# An antibody Fv against a Marinomonas STAS domain

A serine at the start of a helix, just after a loop ending in aspartate, marks this site on the sulfate transporter/antisigma-factor antagonist STAS protein from Marinomonas. The binder is an antibody Fv. Nothing here has been assayed: all structures and all effects on binding are computed predictions.

Target: MINCVKRDGVATIEIQGAFDFSCHKGFTEAIEKLKAEEVVRVDLSQTTYLDSSALGMLILLRDHVKVVNGSVVLFSPDETVNNALKMANFDRLFKIER

Starting binder: VH: EVQLVESGGGLVQPGGSLRLSCAASGFTFSDYAMHWVRQATGKGLEWVSGILIGGATFYPDSVKGRFTISRENAKNSLYLQMNSLRAGDTAVYYCARDNGYYYGFGHRMDVWGQGTTVTVSS VL: DIQMTQSPSTLSASVGDRVTITCRASQSVRDSLAWYQQKPGKAPKLLIYKASTLQSGVPSRFSGSGSGTEFTLTISSLQPDDFATYYCKQAYILITFGQGTKVEIK

Binder residues carry the prefix H: (heavy chain) or L: (light chain), and target residues carry none. Numbering is sequential along each chain and follows no antibody scheme. Each step mutates the parent, meaning the best design so far.

At the outset, CDR-L3 and H:Phe105 of CDR-H3 surround Asp51, Ser52 and Ser53. CDR-H2 lies along the helix that follows, from Leu55 to Leu60, while the light chain also reaches Tyr49, Ala84 and Met87.

## The light-chain loops and CDR-H2

In step 1, L:Leu94 to Thr likely leaves binding unchanged. The leucine's backbone hydrogen-bonds to Ser52, whereas threonine makes no lasting contact. Elsewhere, the H:Phe105 backbone gains a bond to Ser52, L:Ile93 reaches Ala88, and L:Gln27 leaves Met87. These exchanges may balance out, and the parent stays.

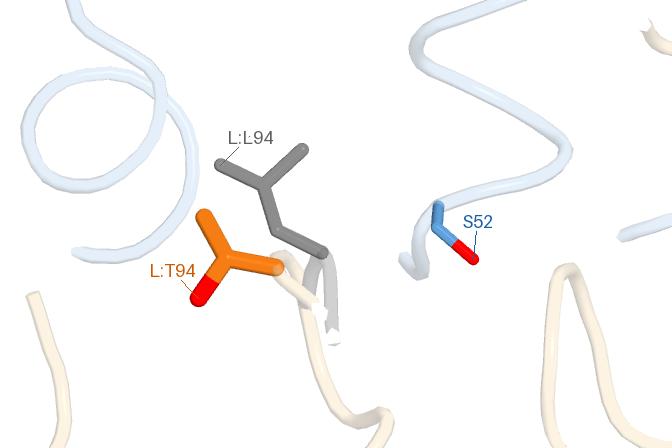
L:Leu94 to Thr beside Ser52, with the old side chain in gray, the new one in orange and target residues in blue. Dashes in these pictures mark polar contacts in a single prediction; the discussion ignores those that don't recur across predictions.

Step 2 places H:Phe58 to Ser on the binder, and predicted binding falls far below the parent's. The phenyl ring rests on Leu55, Gly56 and Ile59, a nonpolar stretch of helix. The variant cannot be placed reliably on the target, probably because a small hydroxyl side chain cannot cover that surface.

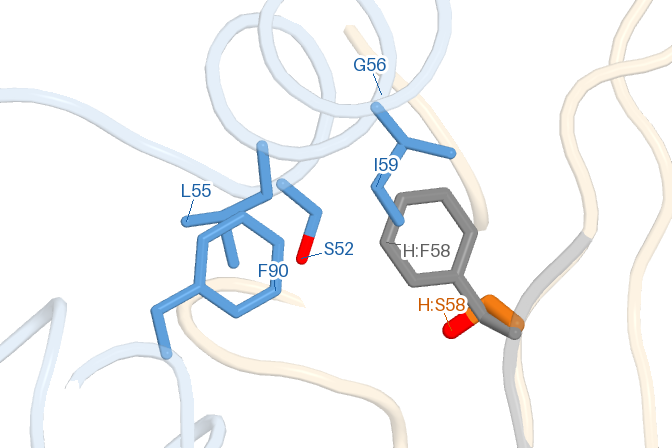
H:Phe58 to Ser, overlaid on the parent's pose, with Ser52, Leu55, Gly56, Ile59 and Phe90.

From step 3, it would seem that L:Arg30 to Ala lowers predicted affinity. This CDR-L1 arginine lies against Tyr49, and with alanine the binding mode becomes uncertain. A long side chain with a flat, charged tip suits an aromatic ring, which a methyl group is presumably too short to reach.

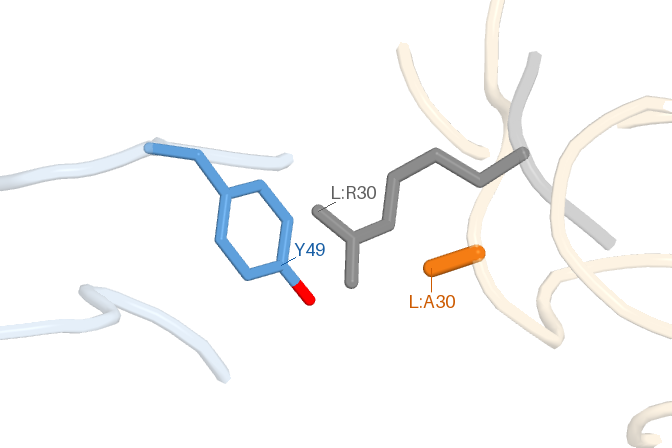
L:Arg30 to Ala beside Tyr49.

As a result of H:Phe58 to Asn in step 4, much of the predicted affinity is lost. No dependable pose replaces the ring's packing against Leu55, Gly56 and Ile59. Asparagine is larger than serine but still polar, which suggests that this patch needs a hydrophobic partner.

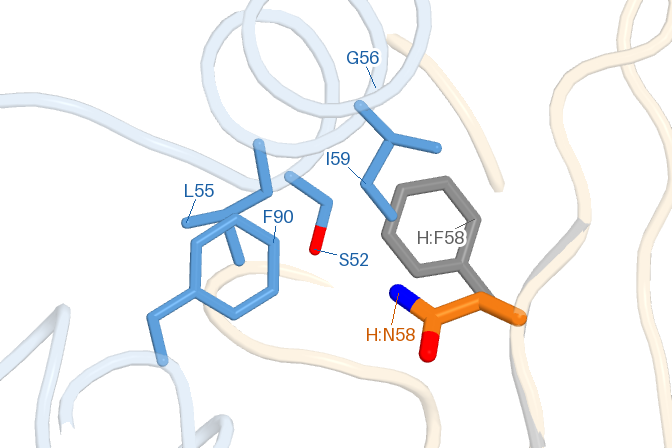
H:Phe58 to Asn, overlaid on the parent's pose, with Ser52, Leu55, Gly56, Ile59 and Phe90.

The L:Leu94 to Val variant of step 5 is predicted to bind about as well as the parent, which is retained. Valine gives up the backbone bond to Ser52 and touches Met87, which L:Gln27 releases. The pose shifts: H:Phe58 trades Leu55 and Ile59 for Ala88, H:Tyr103 meets Phe21, and the H:Phe105 backbone bonds to Ser52. The bond from L:Leu94 thus appears replaceable.

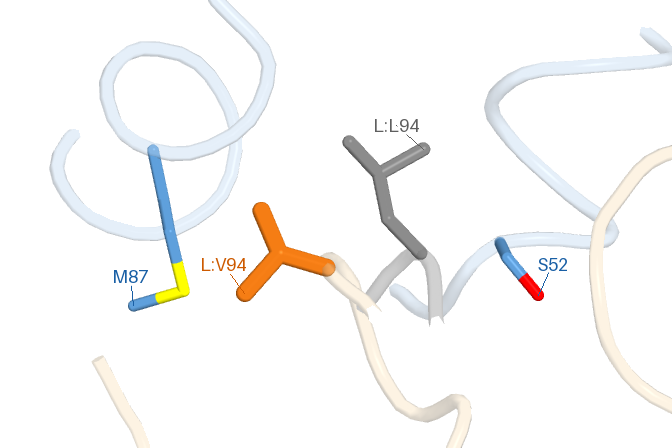
L:Leu94 to Val with Ser52 and Met87.

## Around the Ser52 helix

The short version of step 6, H:Phe105 to His, is that binding is likely far worse. The phenylalanine sits against Ser52 while its backbone hydrogen-bonds to Ser53, and the histidine variant has no well-defined pose. Histidine could offer the same backbone bond, so its smaller, more polar ring is the probable cause, either at the contact or in supporting the loop.

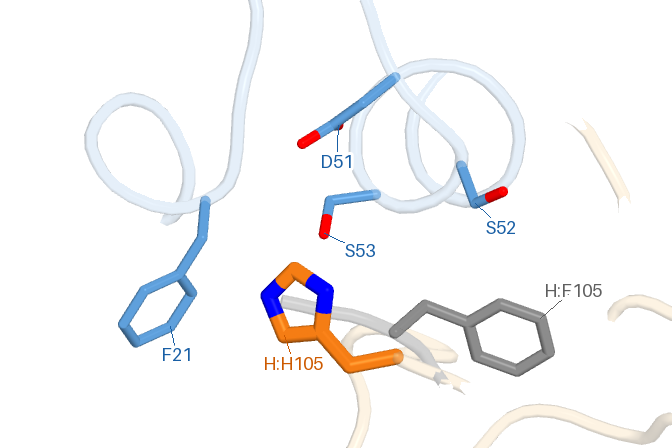
H:Phe105 to His with Phe21, Asp51, Ser52 and Ser53.

With H:Ala56 to Arg on the binder in step 7, modelled binding drops steeply against the parent. Alanine lies close against Gly56 and Leu60, whereas the arginine variant finds no trustworthy placement. A plausible reason is the cost of pressing a charge onto a hydrophobic helix face.

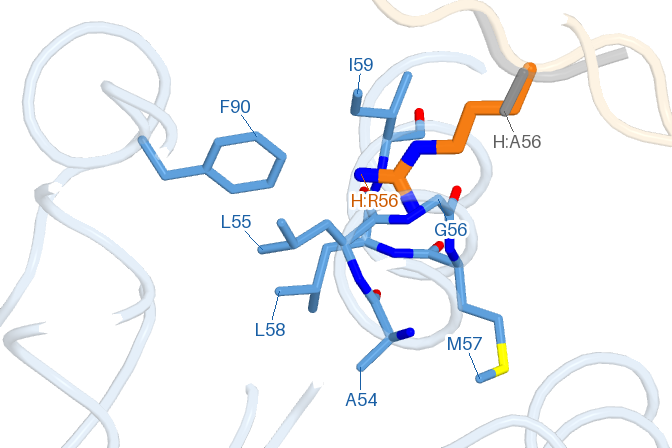
H:Ala56 to Arg, overlaid on the parent's pose, with Ala54 through Ile59 and Phe90.

Step 8 suggests that L:Tyr92 to Val leaves predicted affinity about where it was. The side-chain packing moves from Asp51 to Tyr49, and the backbone-to-backbone hydrogen bond with Ser52 survives, although another backbone bond to that serine goes. The main chain may matter more here than the ring. The parent keeps tyrosine.

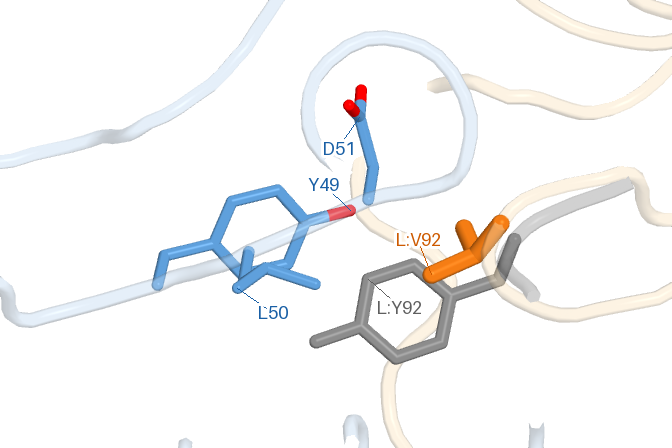
L:Tyr92 to Val with Tyr49, Leu50 and Asp51.

In step 9, L:Leu94 to Pro results in a large loss of predicted affinity, and the pose becomes unreliable. Proline has no amide hydrogen to donate, but threonine and valine also lose the Ser52 bond without evident cost. More likely, proline's rigid ring distorts CDR-L3 or crowds the target.

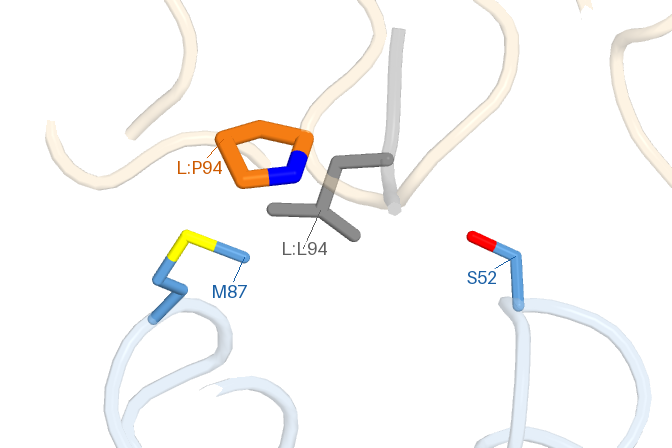
L:Leu94 to Pro, overlaid on the parent's pose, with Ser52 and Met87.

The step 10 variant, H:Gly54 to Phe, is little different from the parent in computed binding and is not kept. Glycine only grazes Leu60, while the ring spreads over Phe21, His24, Gly56, Met57 and Leu60. The contacts do not explain why this brings no gain, though giving up glycine's backbone freedom may offset the packing.

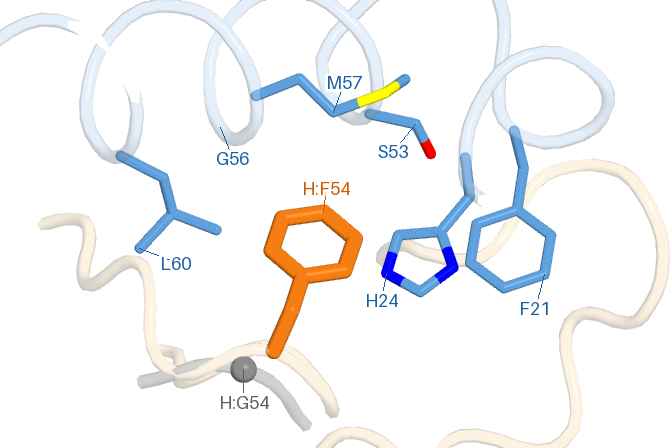
H:Gly54 to Phe with Phe21, His24, Ser53, Gly56, Met57 and Leu60.

## CDR-H3 and the hydrophobic flank

For step 11, H:Arg108 to Gly, the short version is likely better binding, and this variant becomes the parent. Neither residue makes a persistent contact with the target, so the effect appears indirect, perhaps through the shape of CDR-H3. H:Phe58 and L:Ile93 both gain Ala88, and the H:Phe105 backbone bonds to Ser52. Meanwhile H:Phe58 leaves Ile59, L:Gln27 leaves Met87, and L:Leu94 loses its Ser52 bond. Similar shifts accompany the neutral steps 1 and 5, so they do not account for the gain by themselves.

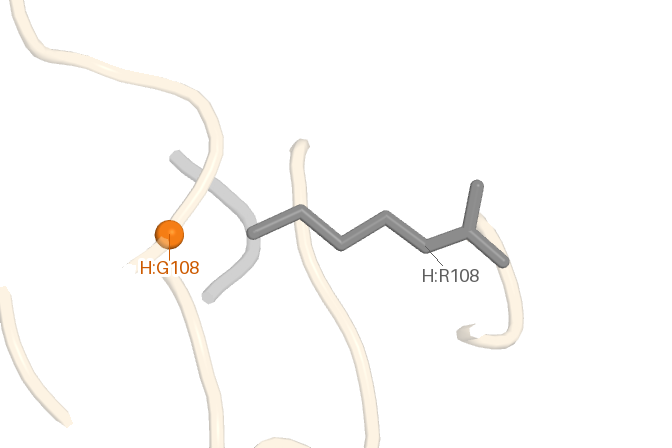
H:Arg108 to Gly, with no target residue near enough to be drawn.

Step 12 puts L:Tyr92 to Phe on the binder, and predicted binding is essentially flat, so the parent stands. Tyrosine here touches Tyr49, Asp51 and Met87 and hydrogen-bonds to the Leu50 backbone. Phenylalanine loses that bond and Met87, but keeps the backbone pairing with Ser52 and adds another backbone bond to it. H:Phe58 and L:Ile93 withdraw from Ala88. As with valine, the hydroxyl seems dispensable.

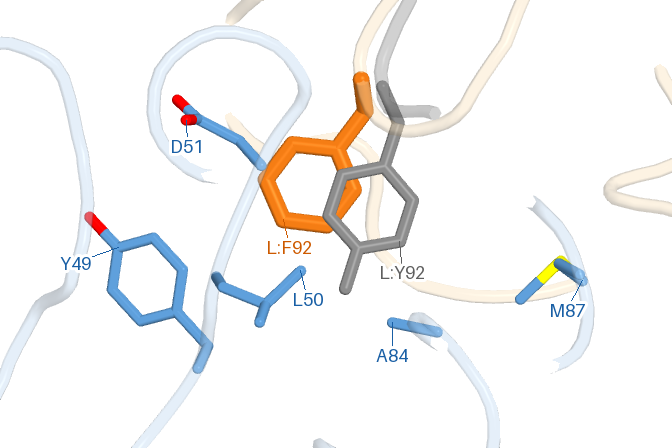
L:Tyr92 to Phe with Tyr49, Leu50, Asp51, Ala84 and Met87.

In step 13, H:Phe58 to Arg would seem to leave predicted affinity much lower. The ring now nestles among Leu55, Ala88 and Phe90, and with arginine the complex cannot be modelled with confidence. Together with serine and asparagine, this argues that bulk is not enough and the side chain must be nonpolar.

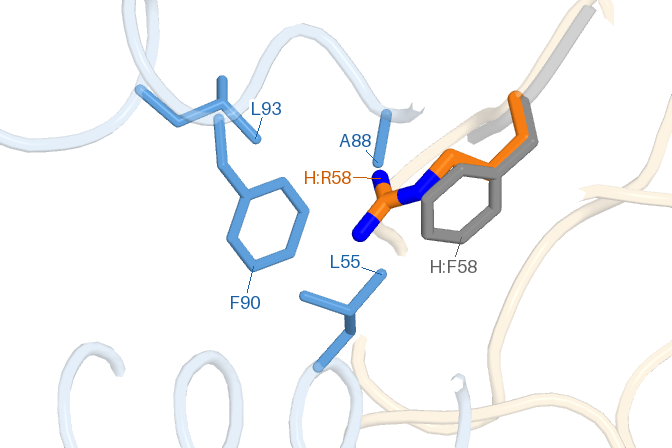
H:Phe58 to Arg, overlaid on the parent's pose, with Leu55, Ala88, Phe90 and Leu93.

With H:Gly106 to His in step 14, predicted affinity is neither appreciably gained nor lost. Glycine has no regular partner on the target, and histidine merely brushes Asp51, Ser52 and Ser53. There seems to be room for a ring but little for it to grip, and the parent keeps glycine.

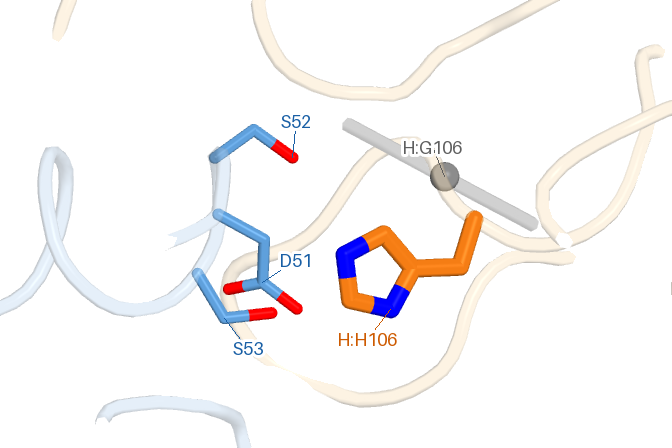
H:Gly106 to His with Asp51, Ser52 and Ser53.

The H:Ala56 to Phe variant of step 15 is a stronger predicted binder than the parent and replaces it. Alanine in this background touches only Ile59, while the ring keeps that contact and extends to Phe90 and Leu93. Burying more of this hydrophobic cluster probably supplies the gain. It also suggests that arginine's drawback in step 7, on an earlier parent, is charge more than size.

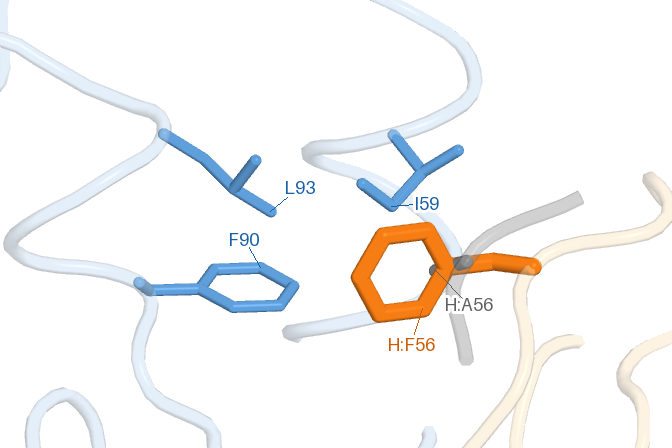
H:Ala56 to Phe with Ile59, Phe90 and Leu93.

## Beside Asp51 and Ser53

In short, step 16, L:Ile93 to Tyr, likely makes binding far worse. Isoleucine fits among Asp51, Leu55, Ala84, Met87 and Ala88, and the tyrosine variant has no convincing pose. A long, rigid phenol is probably too large, and too polar at its tip, for this mostly hydrophobic recess.

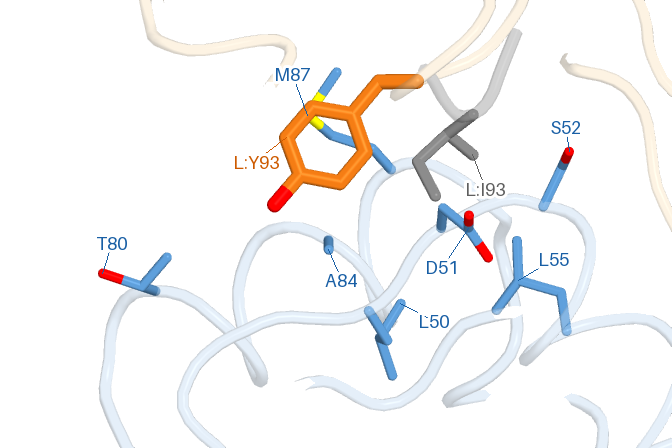
L:Ile93 to Tyr with Leu50, Asp51, Ser52, Leu55, Thr80, Ala84 and Met87.

With L:Ser32 to Tyr on the binder in step 17, predicted binding rises above the parent's, and the mutation is carried forward. Serine scarcely reaches Tyr49, whereas tyrosine lies against Asp51 and hydrogen-bonds to it. A phenol can both cover a carboxylate and donate to it, which plausibly explains the gain. Nearby, L:Ile93 trades Ala88 for Leu50, and L:Tyr92 releases Tyr49 and Met87.

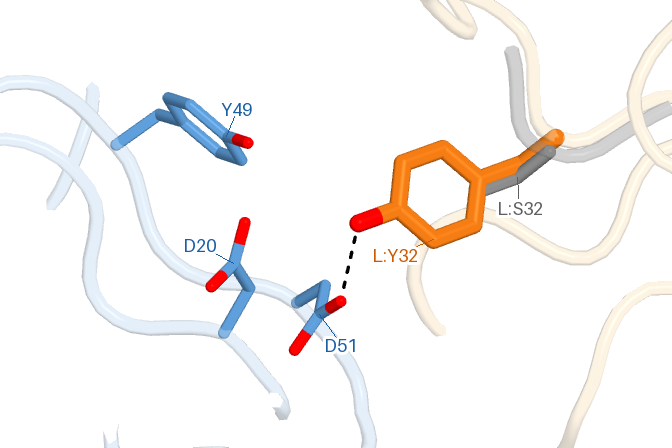
L:Ser32 to Tyr with Asp20, Tyr49 and Asp51.

It would seem from step 18 that H:Gly104 to Ala lowers predicted affinity sharply, so glycine stays. Glycine skims Ser52 and Ser53, and the added methyl presses against Ser53. The H:Phe105 backbone loses its bond to Ser52, and L:Ile93 loses Leu50 and Leu55. L:Arg30 gains a hydrogen bond to Tyr49 and L:Tyr92 regains contact with it, apparently without compensating. The loop may need glycine to approach the helix closely.

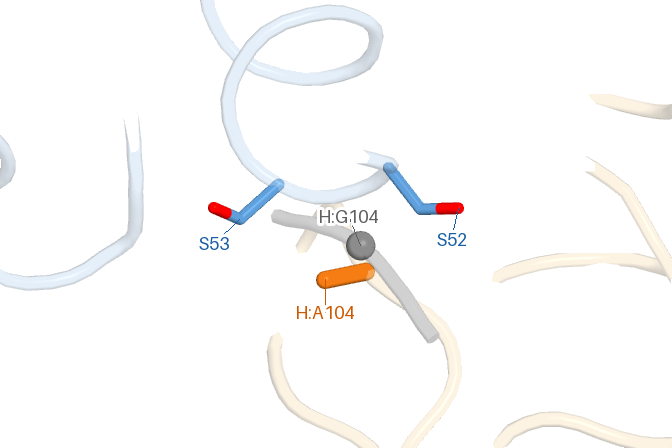
H:Gly104 to Ala with Ser52 and Ser53.

## The resulting interface

The best design is the step 17 variant, which combines H:Arg108 to Gly, H:Ala56 to Phe and L:Ser32 to Tyr. It is predicted to bind far better than the starting Fv, and its interface is modelled with confidence.

Final binder: VH: EVQLVESGGGLVQPGGSLRLSCAASGFTFSDYAMHWVRQATGKGLEWVSGILIGGFTFYPDSVKGRFTISRENAKNSLYLQMNSLRAGDTAVYYCARDNGYYYGFGHGMDVWGQGTTVTVSS VL: DIQMTQSPSTLSASVGDRVTITCRASQSVRDYLAWYQQKPGKAPKLLIYKASTLQSGVPSRFSGSGSGTEFTLTISSLQPDDFATYYCKQAYILITFGQGTKVEIK

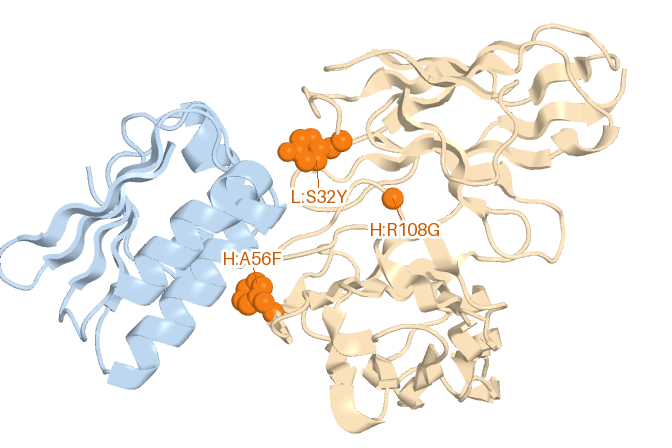
The whole final complex, with the target in pale blue, the binder in pale orange and the side chains that differ from the start as orange spheres.

## What the target wants from a binder

The predictions favor nonpolar side chains over the target's hydrophobic flank: H:Phe56 against Ile59, Phe90 and Leu93, H:Phe58 against Leu55 and Ala88, and the compact L:Ile93 between Leu55, Ala84 and Met87. H:Tyr102 and H:Tyr103 cover Phe21, with the latter extending to His24, Gly56, Met57 and Leu60, though neither is tested by mutation.

At the polar part of the site, they favor a hydrogen-bonding ring on Asp51, as L:Tyr32 provides, and a long side chain such as L:Arg30 against Tyr49. Ser52 is held through the backbones of L:Tyr92 and H:Phe105. The former tolerates valine or phenylalanine, while the latter prefers its phenyl ring to histidine. Glycine is favored at H:104, close to the helix, and over arginine at H:108, away from the contact.

The changes to avoid, on these predictions, are polar or charged residues at H:58, arginine at H:56, a bulky phenol at L:93, proline at L:94, shortening L:Arg30 to alanine, and even a methyl at H:104. Added contact alone, as with a ring at H:54, need not improve predicted binding.